Researcher: A tyrosine in a loop, flanked by charged residues, stands out at this site on the target, a helix-turn-helix domain-containing protein from Roseivirga. The binder is an antibody Fv.

Target: MSKHNSNLNLQIIPEEQFNSRIDKIEGTLSELLEFVKHINKASVIPNMLTSDQVMEALNIKRWKFDQLIADGELEYIRKGRKIYVPEASIKQYFGIK

Starting design: VH: EVKLLESGPGLVQPSQTLSLTCTVSGFSLTSHAVSWVRQPPGKGLEWIAAIAGTGRTNYNSALKSRLSINRDTSKSQVFLKMNSLQTEDTAIYFCTREGGSEDGEYWGPGTMVTVSS VL: DIQMTQSPPSLSASLGDKVTITCQASQDISTLLAWYQQKPGKAPRQLIRYASTLELGTPSRFSGSGSGRDFSFSISNVASEDIASYYCLQEYPPKTFGAGTKLEIK

Here is the predicted structure of the unmutated complex.
Amino acid sequence: MSKHNSNLNLQIIPEEQFNSRIDKIEGTLSELLEFVKHINKASVIPNMLTSDQVMEALNIKRWKFDQLIADGELEYIRKGRKIYVPEASIKQYFGIK
Amino acid sequence: EVKLLESGPGLVQPSQTLSLTCTVSGFSLTSHAVSWVRQPPGKGLEWIAAIAGTGRTNYNSALKSRLSINRDTSKSQVFLKMNSLQTEDTAIYFCTREGGSEDGEYWGPGTMVTVSS
Amino acid sequence: DIQMTQSPPSLSASLGDKVTITCQASQDISTLLAWYQQKPGKAPRQLIRYASTLELGTPSRFSGSGSGRDFSFSISNVASEDIASYYCLQEYPPKTFGAGTKLEIK
């Protein structure tokens, strides 16, 4: 087991709380900026997350991750059978909404 | 109530540029993705482009060099532009709102575009 | 882009039959696959998303299954209102439809 994804500095939040914050993001810029800073403050040595890392970081289940991909909200790069999400794409999702 | 309505020129000539508008109501363009799908007469469906709630765009790779999708969120409008039209671009063009967590997918009635000299 | 191979291109069924349509993806798409029904002269309607989840208002005689690359769509107890063309759609952008299956009632 590995516990060393600290370079991403991501907070795990409950899905219900995460969805509630997304609904209010338009009016709560400081909360969004702080959450994005947790995603982006780590050293930039990988600038990509796996699907599992995204789900863990955003505290979302597979069905929500799949929905974000299908809706085009998150950018992805396919390498073989694996999907990678650029960190910048996650920042854009939280910063634009 | 969610509604989508396509509008466009109907008849255009080869080599010209197609401009289509999808006017939406009942939802915000910042909360759902909108896609364009076309169907040549008597043929199957072809997904062509989408714009996500964040404004990220995606295009059918075979058409990408000729396509542009944009929006005006304050007017609830999505625009599709396709350059260098050919007769093979004759089709019904649909816009769609992709499904959300609480409801399904919605389609406009489509608008016919004929590319003919 | 991900290619979708949909089979068969057409089907002829009697009322009450069970019919099955398949789609195969050129790459692993997990369960990001939807099924659509299009009646003549109408816009398509999404019946199933995420391979097996019925959309609201989809009759229970419709079903979908599969993951990875191989997917199936079935209609049990085929009725005359099921005369339509059916399409799968893989949903990793850029998205790709299958070529379609035309269902006729004999």

How do they meet?

Modeller: Every structure and outcome here is a computed prediction, and none is measured. Numbering is sequential along each chain, with binder residues marked VH or VL and target residues unmarked. VL CDR3 lies against that tyrosine, Tyr76, and helical Ile69 and Ala70. VH CDR2 meets Glu73 and Glu75, while VL CDR1 reaches Asp66 and Arg78.

Researcher: VH Gly53 hydrogen-bonds to Glu73 through its backbone. What does VH Gly53Leu do?

Modeller: It underperforms in silico. Leucine rests against Glu73, but the hydrogen bond disappears, as does the contact from VH Ala52. Bulk probably disturbs the loop's close approach.

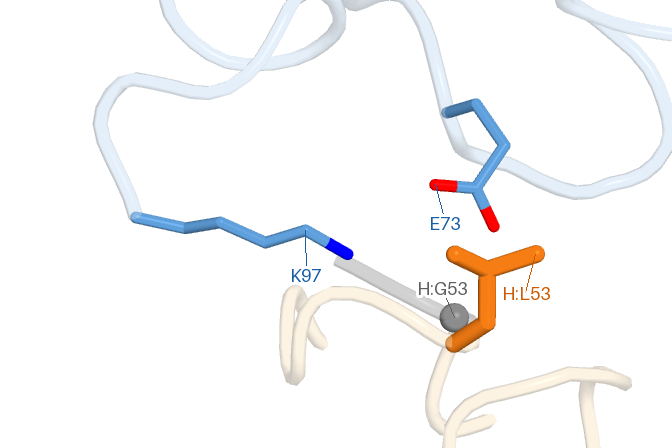
VH Gly53Leu near Glu73 and Lys97, with the old side chain gray, the new one orange and target residues blue. Dashes in these pictures mark polar contacts in a single prediction; the text counts only contacts that most of the models share.

Researcher: And VL Leu32Glu, where leucine leans on Asp66?

Modeller: The mutant is predicted to bind far worse and has no reliable pose. Placing a carboxylate beside Asp66 is probably unfavorable.

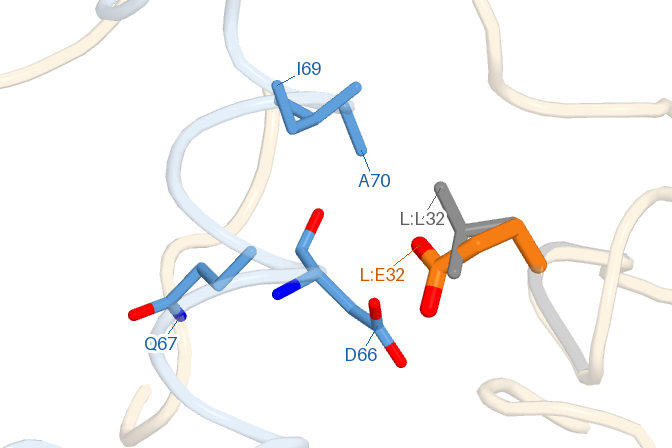
VL Leu32Glu, overlaid on the earlier pose, with Asp66, Gln67, Ile69 and Ala70.

Researcher: VH Gly99 grazes Gln67 and Asp71. How does VH Gly99Leu fare?

Modeller: The modelled interaction gets stronger, making this the best design so far. Leucine also only grazes them, so contacts don't explain the gain. It may steady VH CDR3.

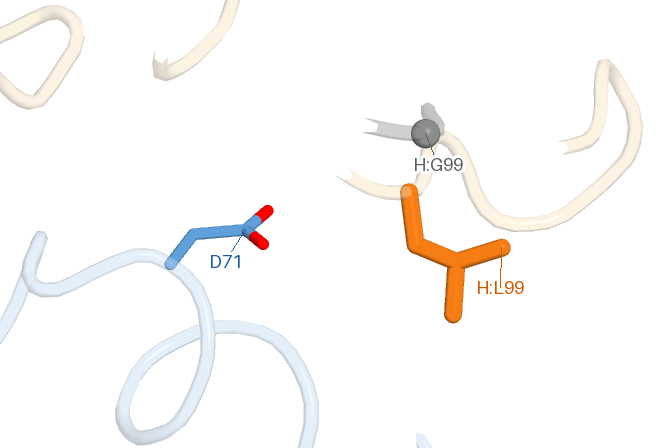
VH Gly99Leu beside Asp71.

Researcher: On that background, what about VH Asn58Gly? The asparagine just brushes Gly72.

Modeller: It is predicted to bind worse. Glycine keeps no steady target contact, although VH Gly100 gains a backbone hydrogen bond to Gln67. The extra flexibility may loosen VH CDR2.

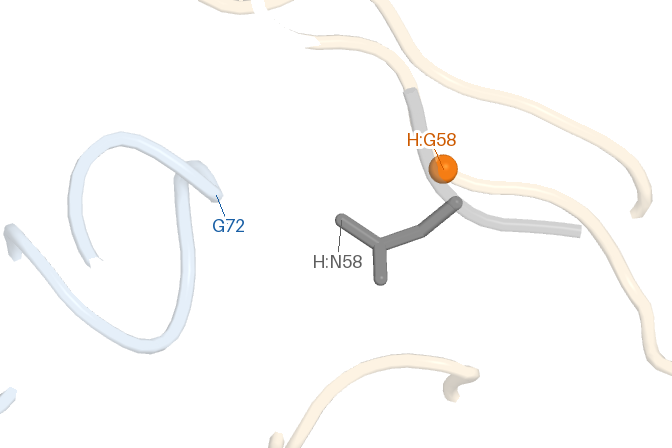
VH Asn58Gly beside Gly72.

Researcher: VL Thr31 makes slight contact with Asp66. What comes of VL Thr31Val?

Modeller: The modelled interaction gets weaker. Valine touches Asp66 just as lightly, so the contacts offer no clear reason.

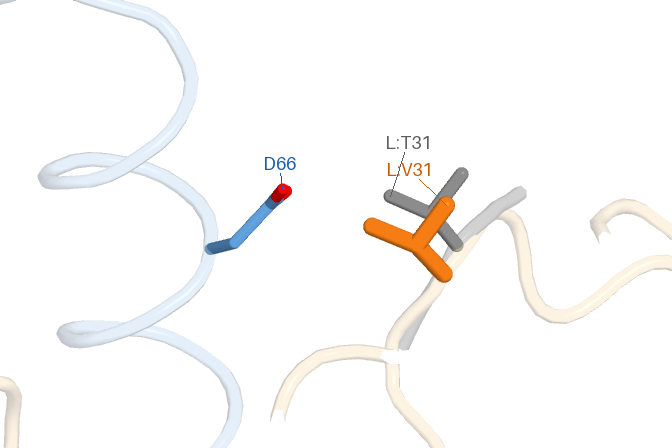
VL Thr31Val beside Asp66.

Researcher: VL Asp28 has a backbone hydrogen bond to Arg78 and a salt bridge to Arg81. And VL Asp28Gly?

Modeller: This mutant underperforms in silico. The backbone bond survives but the salt bridge goes, suggesting that a side chain engaging Arg81 is useful.

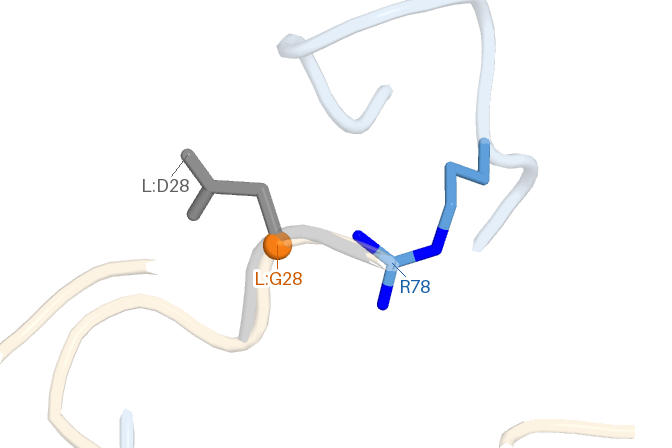
VL Asp28Gly near Arg78, with the old binder overlaid on the new pose.

Researcher: What does VL Leu32Arg make of the leucine's contact with Asp66?

Modeller: Predicted binding is far worse, even though arginine keeps the contact and adds a salt bridge to Asp66. With both charges faring badly, this position seems to suit a compact nonpolar side chain.

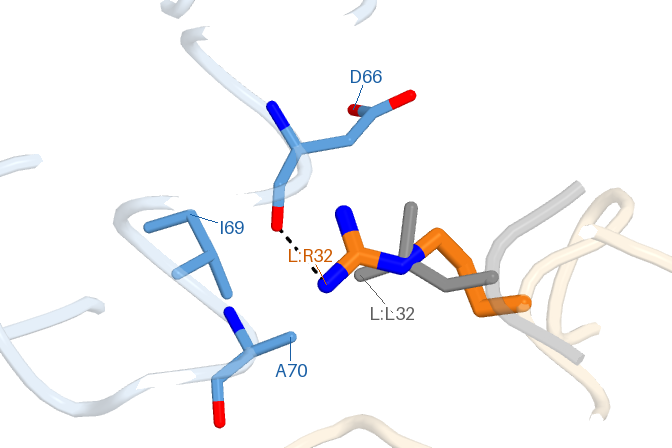
VL Leu32Arg with Asp66, Ile69 and Ala70.

Researcher: VL Tyr92 nestles against Ile69, Tyr76 and Ile83. What happens with VL Tyr92Phe?

Modeller: It performs about the same in silico, so tyrosine stays. Phenylalanine keeps those contacts, implying that the hydroxyl adds little in this design.

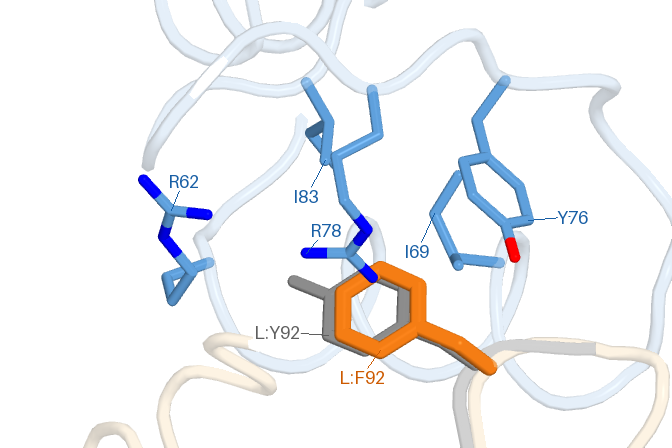
VL Tyr92Phe with Arg62, Ile69, Tyr76, Arg78 and Ile83.

Researcher: And VH Ala33Tyr, where alanine sits against Asp71?

Modeller: It underperforms badly in silico, and no dependable pose emerges. There is probably no room for a ring.

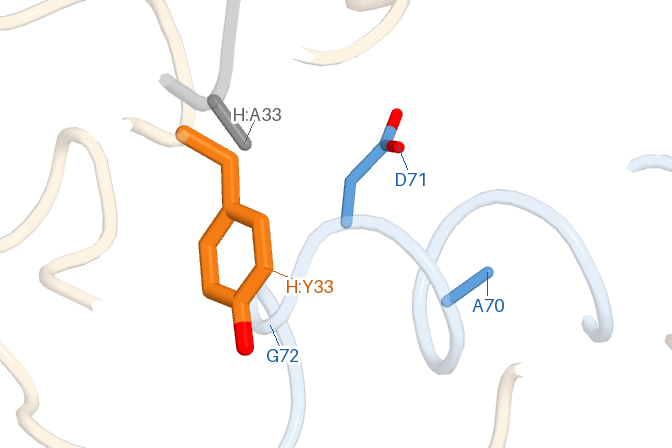
VH Ala33Tyr with Ala70, Asp71 and Gly72.

Researcher: Consider VH Thr54Tyr + VH Ser101Thr + VL Leu32Arg. VH Thr54 hydrogen-bonds to Glu73 through backbone and side chain and touches Tyr93. VH Ser101 skims Gln67, and VL Leu32 contacts Asp66.

Modeller: Together they are predicted to bind far worse, with the pose left uncertain. VL Leu32Arg does great harm alone and could account for this, so the other replacements can't be judged.

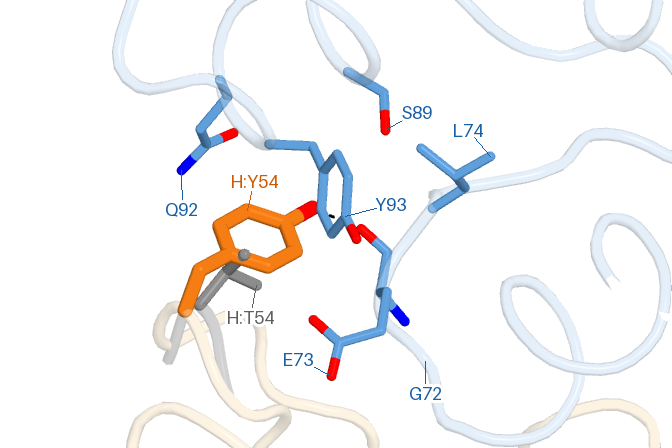
VH Thr54Tyr with Gly72, Glu73, Leu74, Ser89, Gln92 and Tyr93.

Researcher: VH Ala52 lies against Gly72 and Glu73. How about VH Ala52Val?

Modeller: The modelled interaction gets much weaker, and the Fv finds no convincing placement. Even a small branched side chain seems to crowd this target loop.

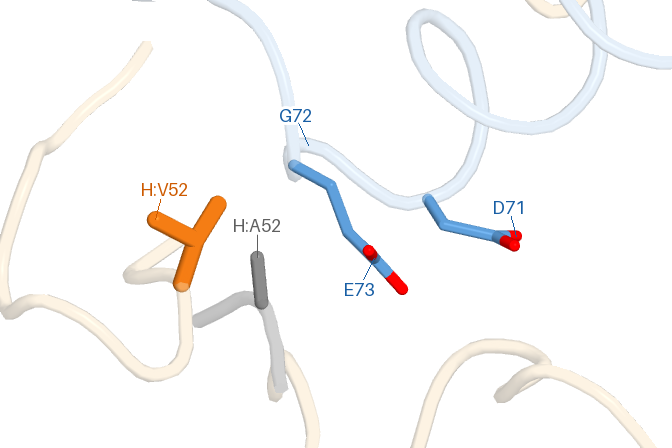
VH Ala52Val with Asp71, Gly72 and Glu73.

Researcher: What about VL Asp28Tyr, at the aspartate bonded to Arg78 and Arg81?

Modeller: It outperforms the best design so far in silico and takes its place. Tyrosine keeps the backbone bond to Arg78, and both lies along Arg81 and hydrogen-bonds to it. Aromatic rings pair well with arginine, which may more than repay the lost salt bridge.

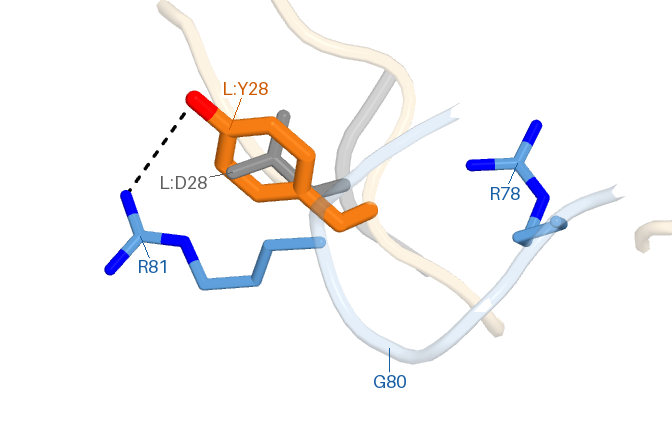
VL Asp28Tyr with Arg78, Gly80 and Arg81.

Researcher: Then take VH Glu98Leu + VH Gly100Ile + VL Ser30Asp. VH Glu98 sits near the like-charged Asp71, VH Gly100 grazes Gln67 and Asp71, and VL Ser30 brushes Arg62.

Modeller: The mutant is predicted to bind better and becomes the best design so far. VH Leu98 removes the like-charge pairing, VH Ile100 covers Asp66, Gln67 and Ala70, and VL Asp30 forms a salt bridge with Arg78. VL Tyr50 gains a hydrogen bond to Asp66 and VL Tyr92 one to Arg78, while VL Gln27 loses its own to Arg78. Any of the replacements could help, but none is tested alone.

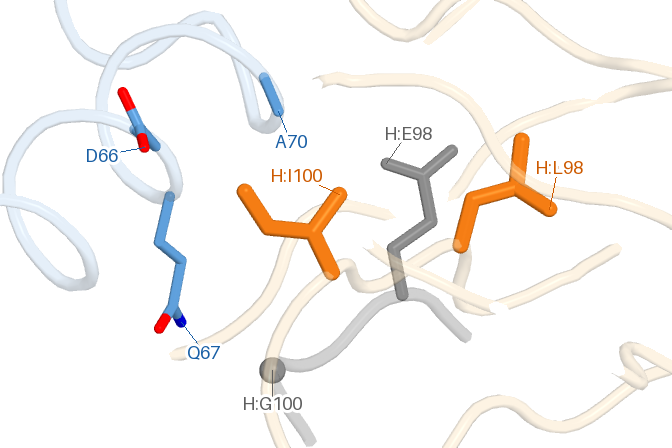
VH Gly100Ile and VH Glu98Leu near Asp66, Gln67 and Ala70, with the old binder overlaid on the new pose.

Researcher: VL Tyr92 now has that bond plus its contacts with Ile69, Tyr76 and Ile83. What does VL Tyr92Ala do?

Modeller: The modelled interaction weakens. Alanine retains only Tyr76, and VL Tyr28 stops resting against Arg78. Since phenylalanine is tolerated, the missing ring is the likely cause.

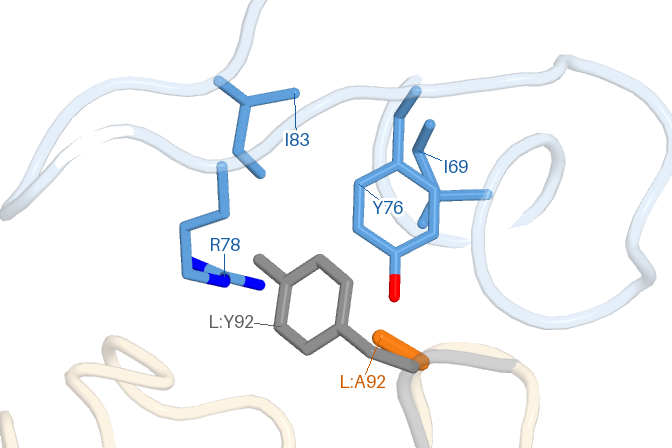
VL Tyr92Ala with Ile69, Tyr76, Arg78 and Ile83.

Researcher: And VH Thr54Ser, at the threonine that bonds to Glu73 and touches Tyr93?

Modeller: Predicted binding is essentially unchanged, and threonine stays. Serine keeps the hydrogen bonds but loses Tyr93, so the methyl group appears dispensable.

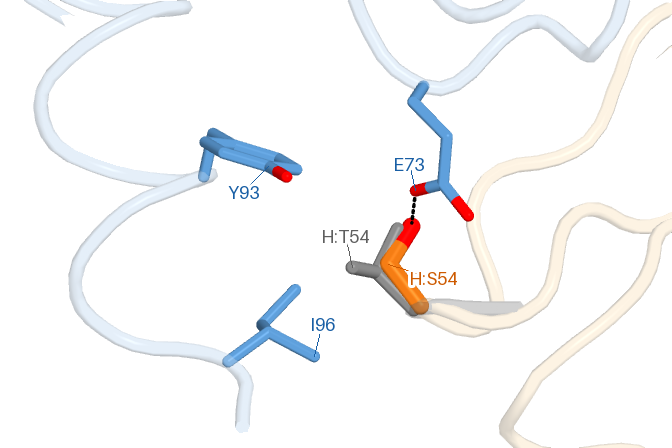
VH Thr54Ser with Glu73, Tyr93 and Ile96.

Researcher: VL Pro93 fits against Ile69 and Ala70, with a backbone hydrogen bond to Tyr76. What of VL Pro93Tyr?

Modeller: It is predicted to bind far worse. Tyrosine keeps the Tyr76 bond, touches Ala70, Asp71 and Gly72, and hydrogen-bonds to the backbone of Ala70 and Gly72. However, it leaves Ile69, and VL Lys95 no longer rests against Ala70. Proline's compact fit and rigidity probably matter more than the added bonds.

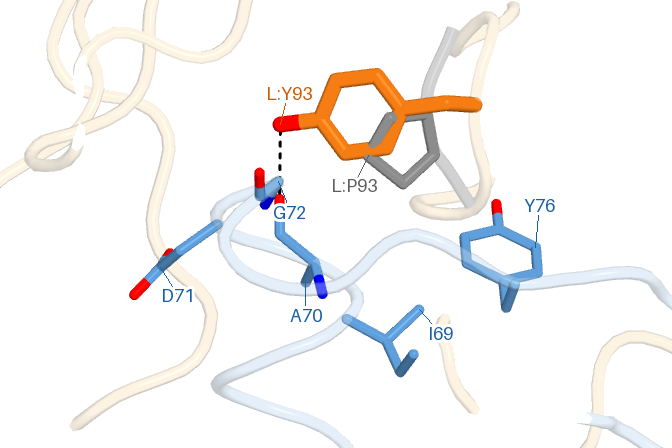
VL Pro93Tyr with Ile69, Ala70, Asp71, Gly72 and Tyr76.

Researcher: Which design is best overall?

Modeller: The one carrying VH Glu98Leu + VH Gly99Leu + VH Gly100Ile + VL Asp28Tyr + VL Ser30Asp. It far outperforms the start in silico, with a confidently predicted interface.

Final design: VH: EVKLLESGPGLVQPSQTLSLTCTVSGFSLTSHAVSWVRQPPGKGLEWIAAIAGTGRTNYNSALKSRLSINRDTSKSQVFLKMNSLQTEDTAIYFCTRLLISEDGEYWGPGTMVTVSS VL: DIQMTQSPPSLSASLGDKVTITCQASQYIDTLLAWYQQKPGKAPRQLIRYASTLELGTPSRFSGSGSGRDFSFSISNVASEDIASYYCLQEYPPKTFGAGTKLEIK

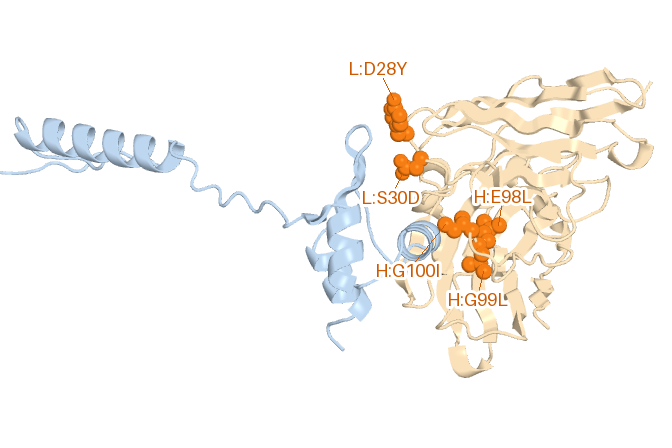
The whole final complex, with the target pale blue, the binder pale orange and side chains that differ from the start as orange spheres.

Researcher: So what does this target want from a binder?

Modeller: The predictions favor an aromatic ring at VL 92 against Ile69, Tyr76 and Ile83, with proline beside it at VL 93. They favor tyrosine at VL 28 for Arg78 and Arg81, leucine at VL 32 against Asp66, and a small hydroxyl side chain at VH 54 for Glu73. Leucine at VH 99 helps, while nonpolar residues at VH 98 and 100 and aspartate at VL 30 are supported only as a group. The predictions disfavor added bulk at VH 33, 52 and 53, facing Asp71 to Glu73, and either charge at VL 32. They also disfavor glycine at VH 58 or VL 28, valine at VL 31, and trading a snug fit for extra polar bonds.